# Replacements in a nanobody against a Fur family regulator

The target was a Fur family ferric uptake regulator from Chloroflexota.

Target sequence: MGFTELANARLETIGFRSTAPRRAVLRAIEAAGAPFTVEDLLASLPDVGRATVFRTIKLLHELDLLCRVPLEDGSVRYQLSEGGHHHHLVCRGCGRFTEFTDLELDARIQEQARAHDFILEGHAVELYGLCRECRGQGA

Starting nanobody, numbered sequentially along its chain: QVQLQESGGGLVQPGGSLRLSCAASGTTVEDDVMGWYRQAPGKERELVASILTELYIDYAESVEGRFTISRDNVKNTLYLQMNSLKPEDTAMYYCRDEDSGSWGQGTQVTVSS

Backbone model:
Amino acid sequence: MGFTELANARLETIGFRSTAPRRAVLRAIEAAGAPFTVEDLLASLPDVGRATVFRTIKLLHELDLLCRVPLEDGSVRYQLSEGGHHHHLVCRGCGRFTEFTDLELDARIQEQARAHDFILEGHAVELYGLCRECRGQGA
Amino acid sequence: QVQLQESGGGLVQPGGSLRLSCAASGTTVEDDVMGWYRQAPGKERELVASILTELYIDYAESVEGRFTISRDNVKNTLYLQMNSLKPEDTAMYYCRDEDSGSWGQGTQVTVSS
Repeated sequence: MGFTELANARLETIGFRSTAPRRAVLRAIEAAGAPFTVEDLLASLPDVGRATVFRTIKLLHELDLLCRVPLEDGSVRYQLSEGGHHHHLVCRGCGRFTEFTDLELDARIQEQARAHDFILEGHAVELYGLCRECRGQGA
Repeated sequence: QVQLQESGGGLVQPGGSLRLSCAASGTTVEDDVMGWYRQAPGKERELVASILTELYIDYAESVEGRFTISRDNVKNTLYLQMNSLKPEDTAMYYCRDEDSGSWGQGTQVTVSS
């Protein structure tokens, strides 16, 4: 099942009917293949209104189907979520995200929540720097 | 009926700042996707910035880092703070309600020495 079909199914479970404009947005996100901005999507979707694009992105982010990563320059990039972990290495050179998992980091995060008597309902970790390709070009 | 009224344009020197306002009636700026557009003489109207919420904001690359879109939900007013203005920013600036498709009448910004 592709992303578009999965996302539509998830949206329908929370009461959002499938519509042609929303499916077009979902297909454009699936086709992006890399981190994207709202402007990137709008350029590829001349027949879909800006409001529909923003609301679709918001819904997908709330469903954990997109990762949202604000960059230091004030721009925001989005990428398909790869399975429930929200740990990213973000390259300031090219803007690509690399997801990572680390069970010991997760355990430390849980330990902090427990130490503060906090019910943890989620977390995200973004590490900003330069990827292998970009550090070789601008170091 | 959605009505949008821009103000705050004017003549400013390069490197200067202006804050544009867009007073709205017939809609709630908090609930809608709102945007700022500009049109320089002889050019097509282009997006400058848009906002759904403070988490969902988009800027044109040419203004990113210099312009900030915001809103005051009590005054039902959209703002565009423009810093480090360049002659290339000279244009008529328009407020738009993306949900209704309504436009304001525009306010002129001129950046020249």

Every structure and outcome here was inferred by computation rather than measured.

## T28D, L55E and D58S

On this prediction, T28D, L55E and D58S together would make binding far weaker. In the binder's CDR2, Leu55 had rested against target Arg68, and Asp58 had formed a salt bridge with target Arg50. Thr28, in CDR1, had made no steady contact. The mutant could not be placed reliably, and no single replacement could be blamed. The starting design remained the template, the best design so far.

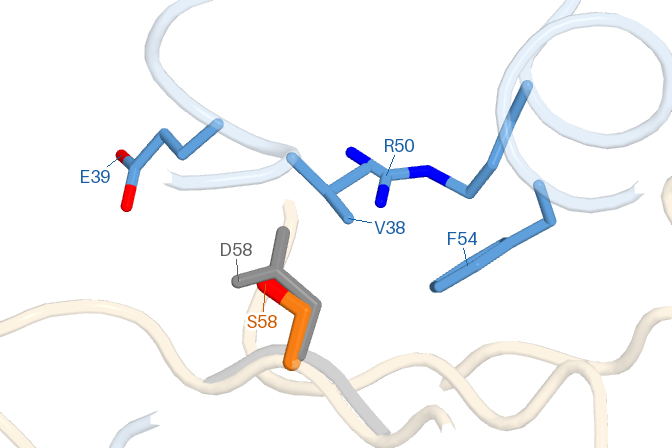
D58S overlaid on the earlier pose, with the old side chain gray, the new one orange, and target Val38, Glu39, Arg50 and Phe54 blue. Dashes in these pictures mark polar contacts in a single prediction; the discussion ignores those that don't recur across predictions.

## Y56N

With Y56N in CDR2, the binder's predicted affinity fell steeply. The tyrosine had nestled among target Phe54, Ile57, Lys58 and Tyr78 and hydrogen-bonded to His61. With asparagine, no dependable arrangement emerged. A short polar side chain probably could not cover this largely hydrophobic patch, and Tyr56 stayed.

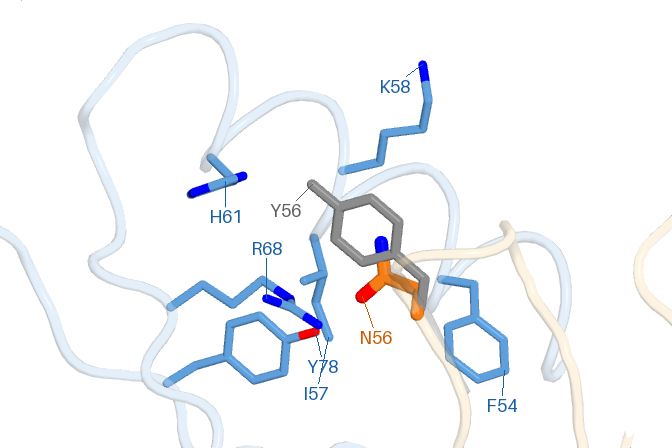
Y56N overlaid on the earlier pose, among target Phe54, Ile57, Lys58, His61 and Tyr78.

## D32E, T53D and D58S

In silico, the affinity of the D32E, T53D and D58S mutant improved over the template. Binder position 32, in CDR1, only grazed target Arg55 before and after. In CDR2, Asp53 formed a salt bridge with target Lys58, where threonine had had no steady partner.

Binder Ser58 gave up the salt bridge to target Arg50, but it hydrogen-bonded to target Glu39 without placing a negative charge beside it. Better charge matching was a plausible explanation, although the credit could not be divided. This mutant became the template.

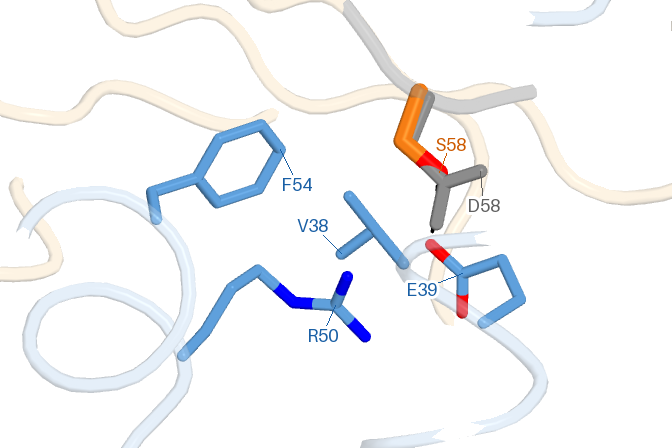
D58S beside target Val38, Glu39, Arg50 and Phe54.

## E98L

The prediction for E98L, in CDR3, was much weaker binding. The glutamate had lain against target Arg50 and paired with its charge, and the leucine mutant had no trustworthy placement. This suggested that a hydrophobic side chain could not stand in for the salt bridge. The template kept Glu98.

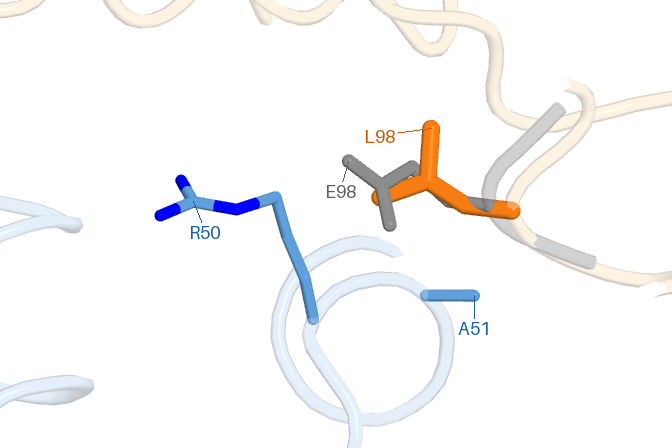
E98L near target Arg50 and Ala51.

## E54I

The binder was next modified through E54I, and its computed affinity held steady. This CDR2 glutamate had lacked a lasting contact, and isoleucine merely brushed target Arg68. Neither seemed to contribute much, and the template was unchanged.

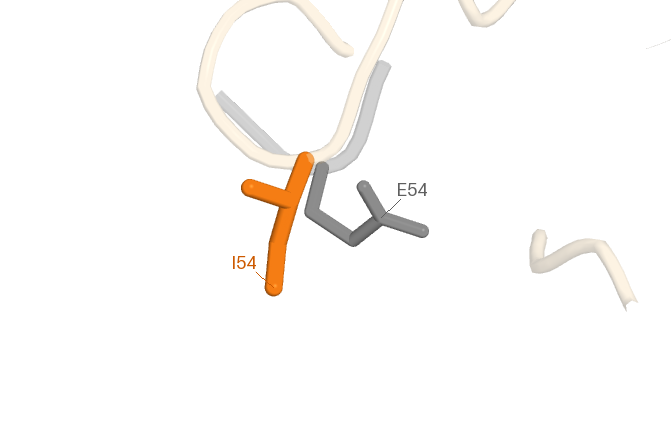
E54I, with no target residue close enough to be drawn.

## S50K, L52F and E54W

In silico, the mutant combining S50K, L52F and E54W declined sharply in affinity relative to the template. In CDR2, Ser50 had touched target Phe54, Leu52 had met target Phe54 and Lys58, and Glu54 had had no steady partner. Three larger side chains may have crowded the interface, and target Arg50 may have repelled the lysine. Without a reliable structure the cause stayed open, and all three were dropped.

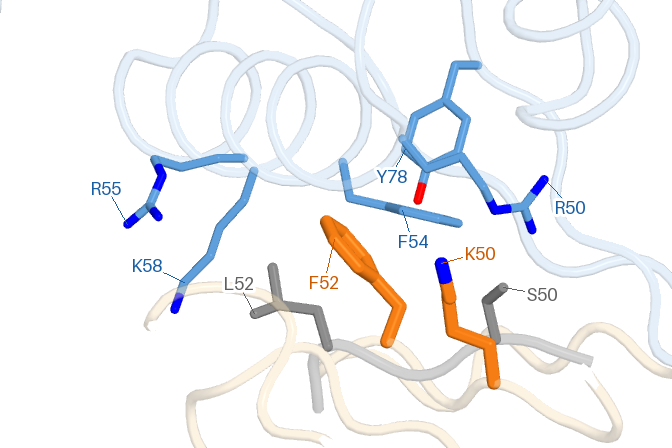
L52F and S50K with target Arg50, Phe54, Arg55, Lys58 and Tyr78.

## Y56F

On this prediction, Y56F would make binding stronger. Phenylalanine preserved the contacts with target Phe54, Ile57, Lys58 and Tyr78, and it leaned against His61 where tyrosine had made a hydrogen bond. Taken with Y56N, this suggested that the patch rewarded the aromatic ring and did not need the hydroxyl. Phe56 joined the template.

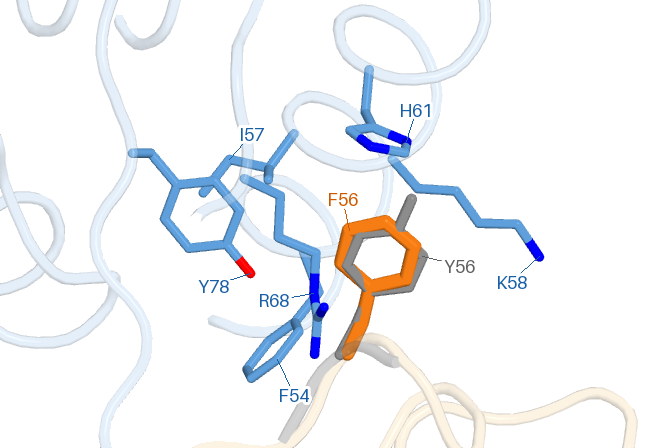
Y56F among target Phe54, Ile57, Lys58, His61 and Tyr78.

## S58N

When S58N was introduced, the binder's modelled affinity fell. Like serine, asparagine hydrogen-bonded to target Glu39 and touched target Phe54, while framework Glu64 gained a contact with target Gly74. These contacts did not explain the decline. Ser58 was retained.

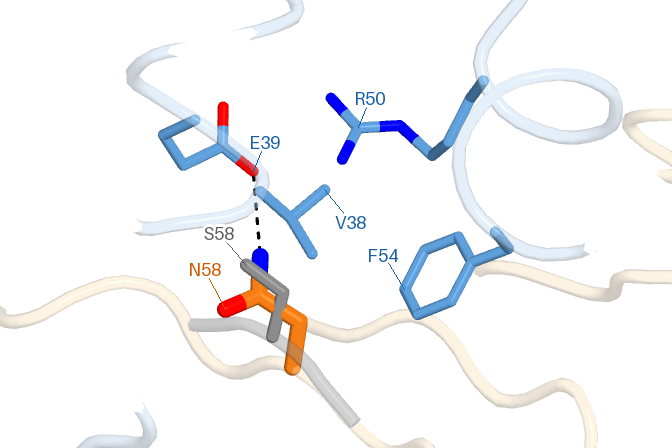
S58N near target Val38, Glu39, Arg50 and Phe54.

## V33L

The V33L mutant's computed affinity dropped far below the template's. This CDR1 valine had sat against target Ala51 and Phe54, on a helix. Leucine kept both and also reached target Arg50, but binder Phe56 lost its contact with target Phe54. The longer side chain may have disturbed the fit around that ring, and valine stayed.

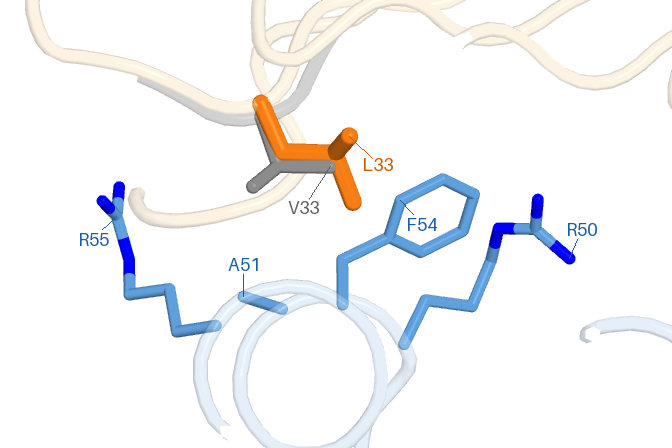
V33L beside target Arg50, Ala51, Phe54 and Arg55.

## S58A

S58A was predicted to make binding weaker. Serine's hydrogen bond to target Glu39 and its contact with Phe54 gave way to a contact with target Val38. The missing hydroxyl was the likely cost, and the template kept serine.

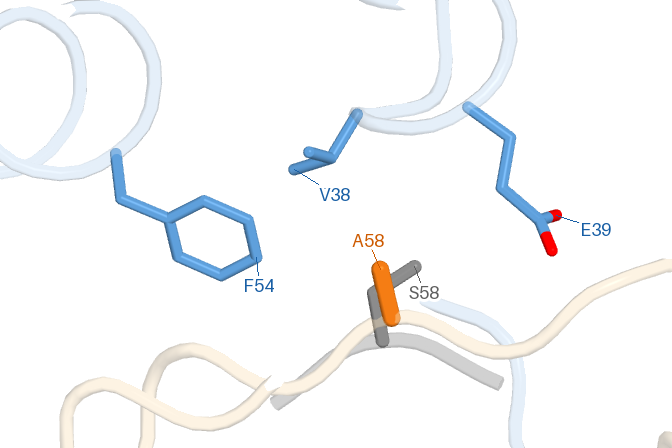
S58A with target Val38, Glu39 and Phe54.

## S50D

With S50D in CDR2, the binder's expected affinity fell a long way. Aspartate still touched target Phe54 and added a salt bridge to target Arg50, while framework Glu64 moved away from target Asp73 and Ser75. The contacts alone did not account for so large a loss. Perhaps burying a carboxylate beside an aromatic ring cost more than the salt bridge repaid, especially with binder Glu98 already serving that arginine. The replacement was discarded.

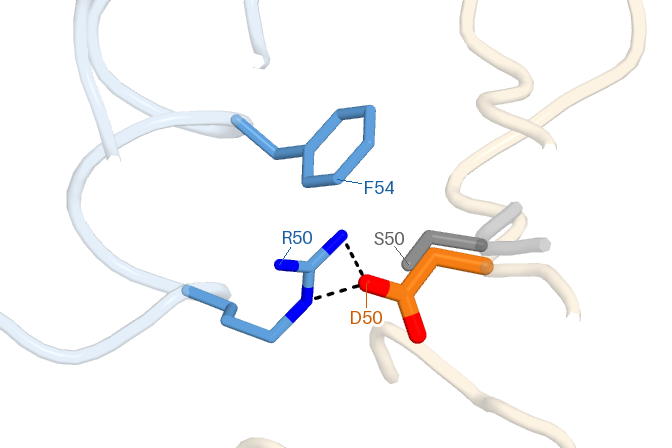
S50D beside target Arg50 and Phe54.

## S50A

In silico, the S50A mutant's affinity improved over the template. Alanine maintained the contact with target Phe54. In the binder's framework, Tyr37 gained a hydrogen bond to target Arg50 and Leu47 reached target Glu39, although binder Ser58 lost touch with target Phe54. A small nonpolar side chain probably suited the neighbouring ring and let the surrounding residues settle. Ala50 was carried forward.

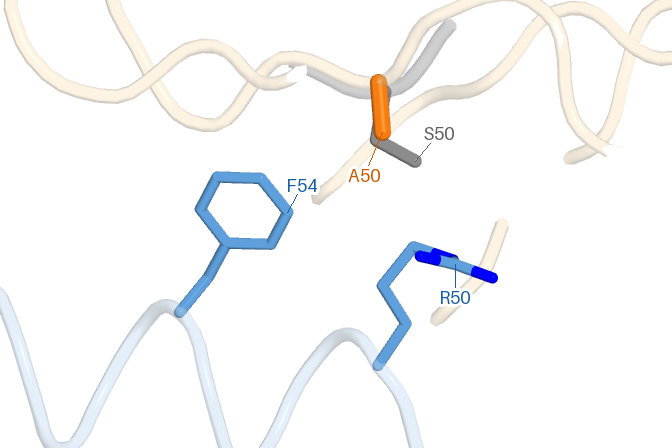
S50A beside target Arg50 and Phe54.

## S58T

On this prediction, S58T would weaken binding. Threonine touched target Phe54 but lacked serine's hydrogen bond to target Glu39. Among other shifts, binder Leu47 parted from that glutamate, and binder Gly65 lost its backbone hydrogen bond to target Asp73. The added methyl group may have kept the hydroxyl from lining up. The template stood.

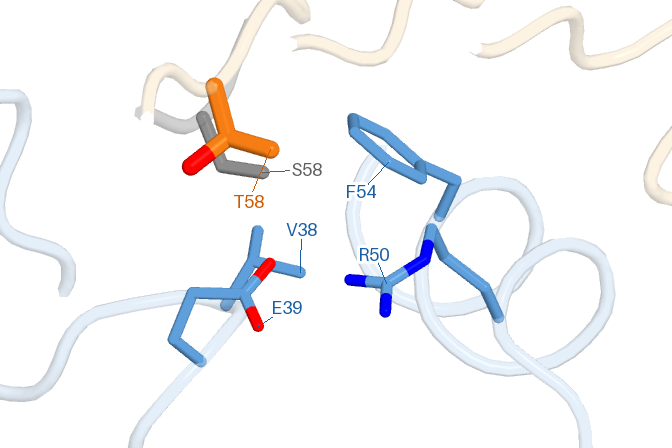
S58T near target Val38, Glu39, Arg50 and Phe54.

## S58A alongside Ala50

S58A was then made in the template carrying Ala50, and predicted affinity fell. Alanine touched target Val38, Glu39 and Phe54 but could not supply serine's hydrogen bond. The binder also lost the links from Leu47 to target Glu39 and from Gly65 to target Asp73. Its Glu98 gained a contact with target Ala51 but lost the salt bridge to Arg50. A decline on two templates strengthened the case for the hydroxyl, and Ser58 remained.

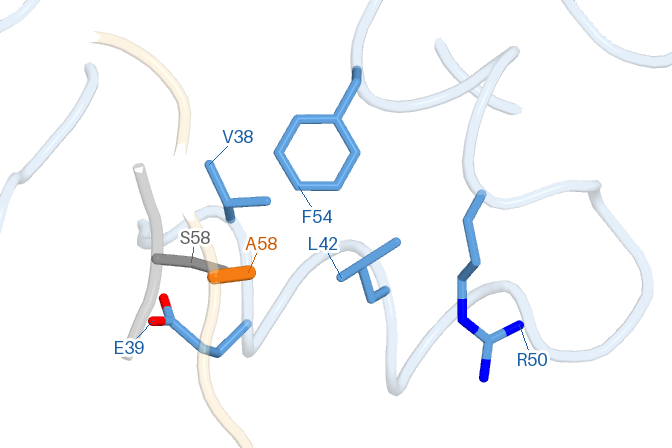
S58A with target Val38, Glu39, Leu42, Arg50 and Phe54.

## A50W

The A50W mutant's modelled affinity declined greatly relative to the template. Alanine had fitted against target Phe54, whereas tryptophan yielded no credible complex. The bulky indole probably had no room there, and alanine was kept.

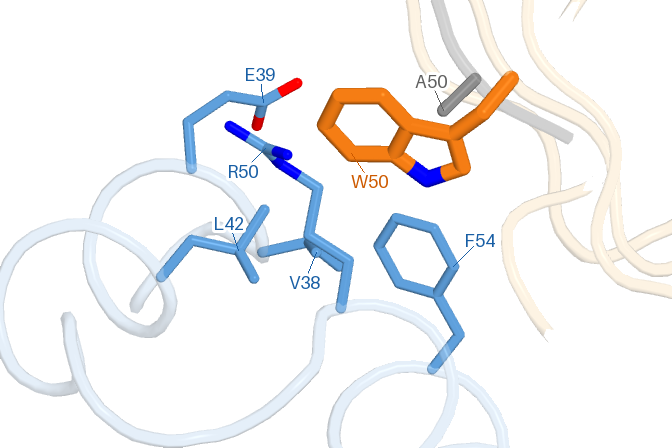
A50W with target Val38, Glu39, Leu42, Arg50 and Phe54.

## The final design and the target's preferences

The best design was the S50A mutant, which also carried D32E, T53D, Y56F and D58S. It was predicted to bind far better than the starting nanobody, with moderate confidence in its interface.

Final sequence: QVQLQESGGGLVQPGGSLRLSCAASGTTVEDEVMGWYRQAPGKERELVAAILDELFISYAESVEGRFTISRDNVKNTLYLQMNSLKPEDTAMYYCRDEDSGSWGQGTQVTVSS

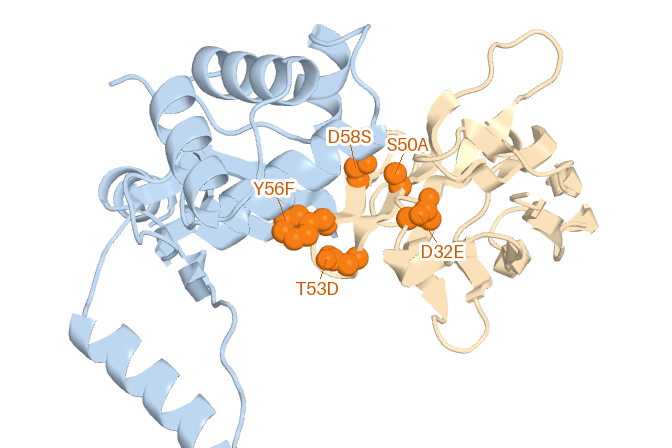
The final complex, with the target pale blue, the binder pale orange and the side chains that differ from the start as orange spheres.

The predictions favored a close nonpolar fit around target Phe54, built from binder Val33, Ala50, Leu52 and Phe56. Position 56 did best with a plain aromatic ring, position 50 with a tiny nonpolar side chain, and position 33 with valine rather than leucine.

Around that core, they favored acidic binder residues facing the target's basic helix: Glu98 with Arg50, Asp99 with Arg55 and Asp53 with Lys58, though only the first pairing was tested alone. Beside target Glu39, binder position 58 did best with serine, a small, neutral hydrogen-bond donor. The changes to avoid were bulk or charge at binder position 50, extra length at 33, and loss of the ring at 56 or the acid at 98.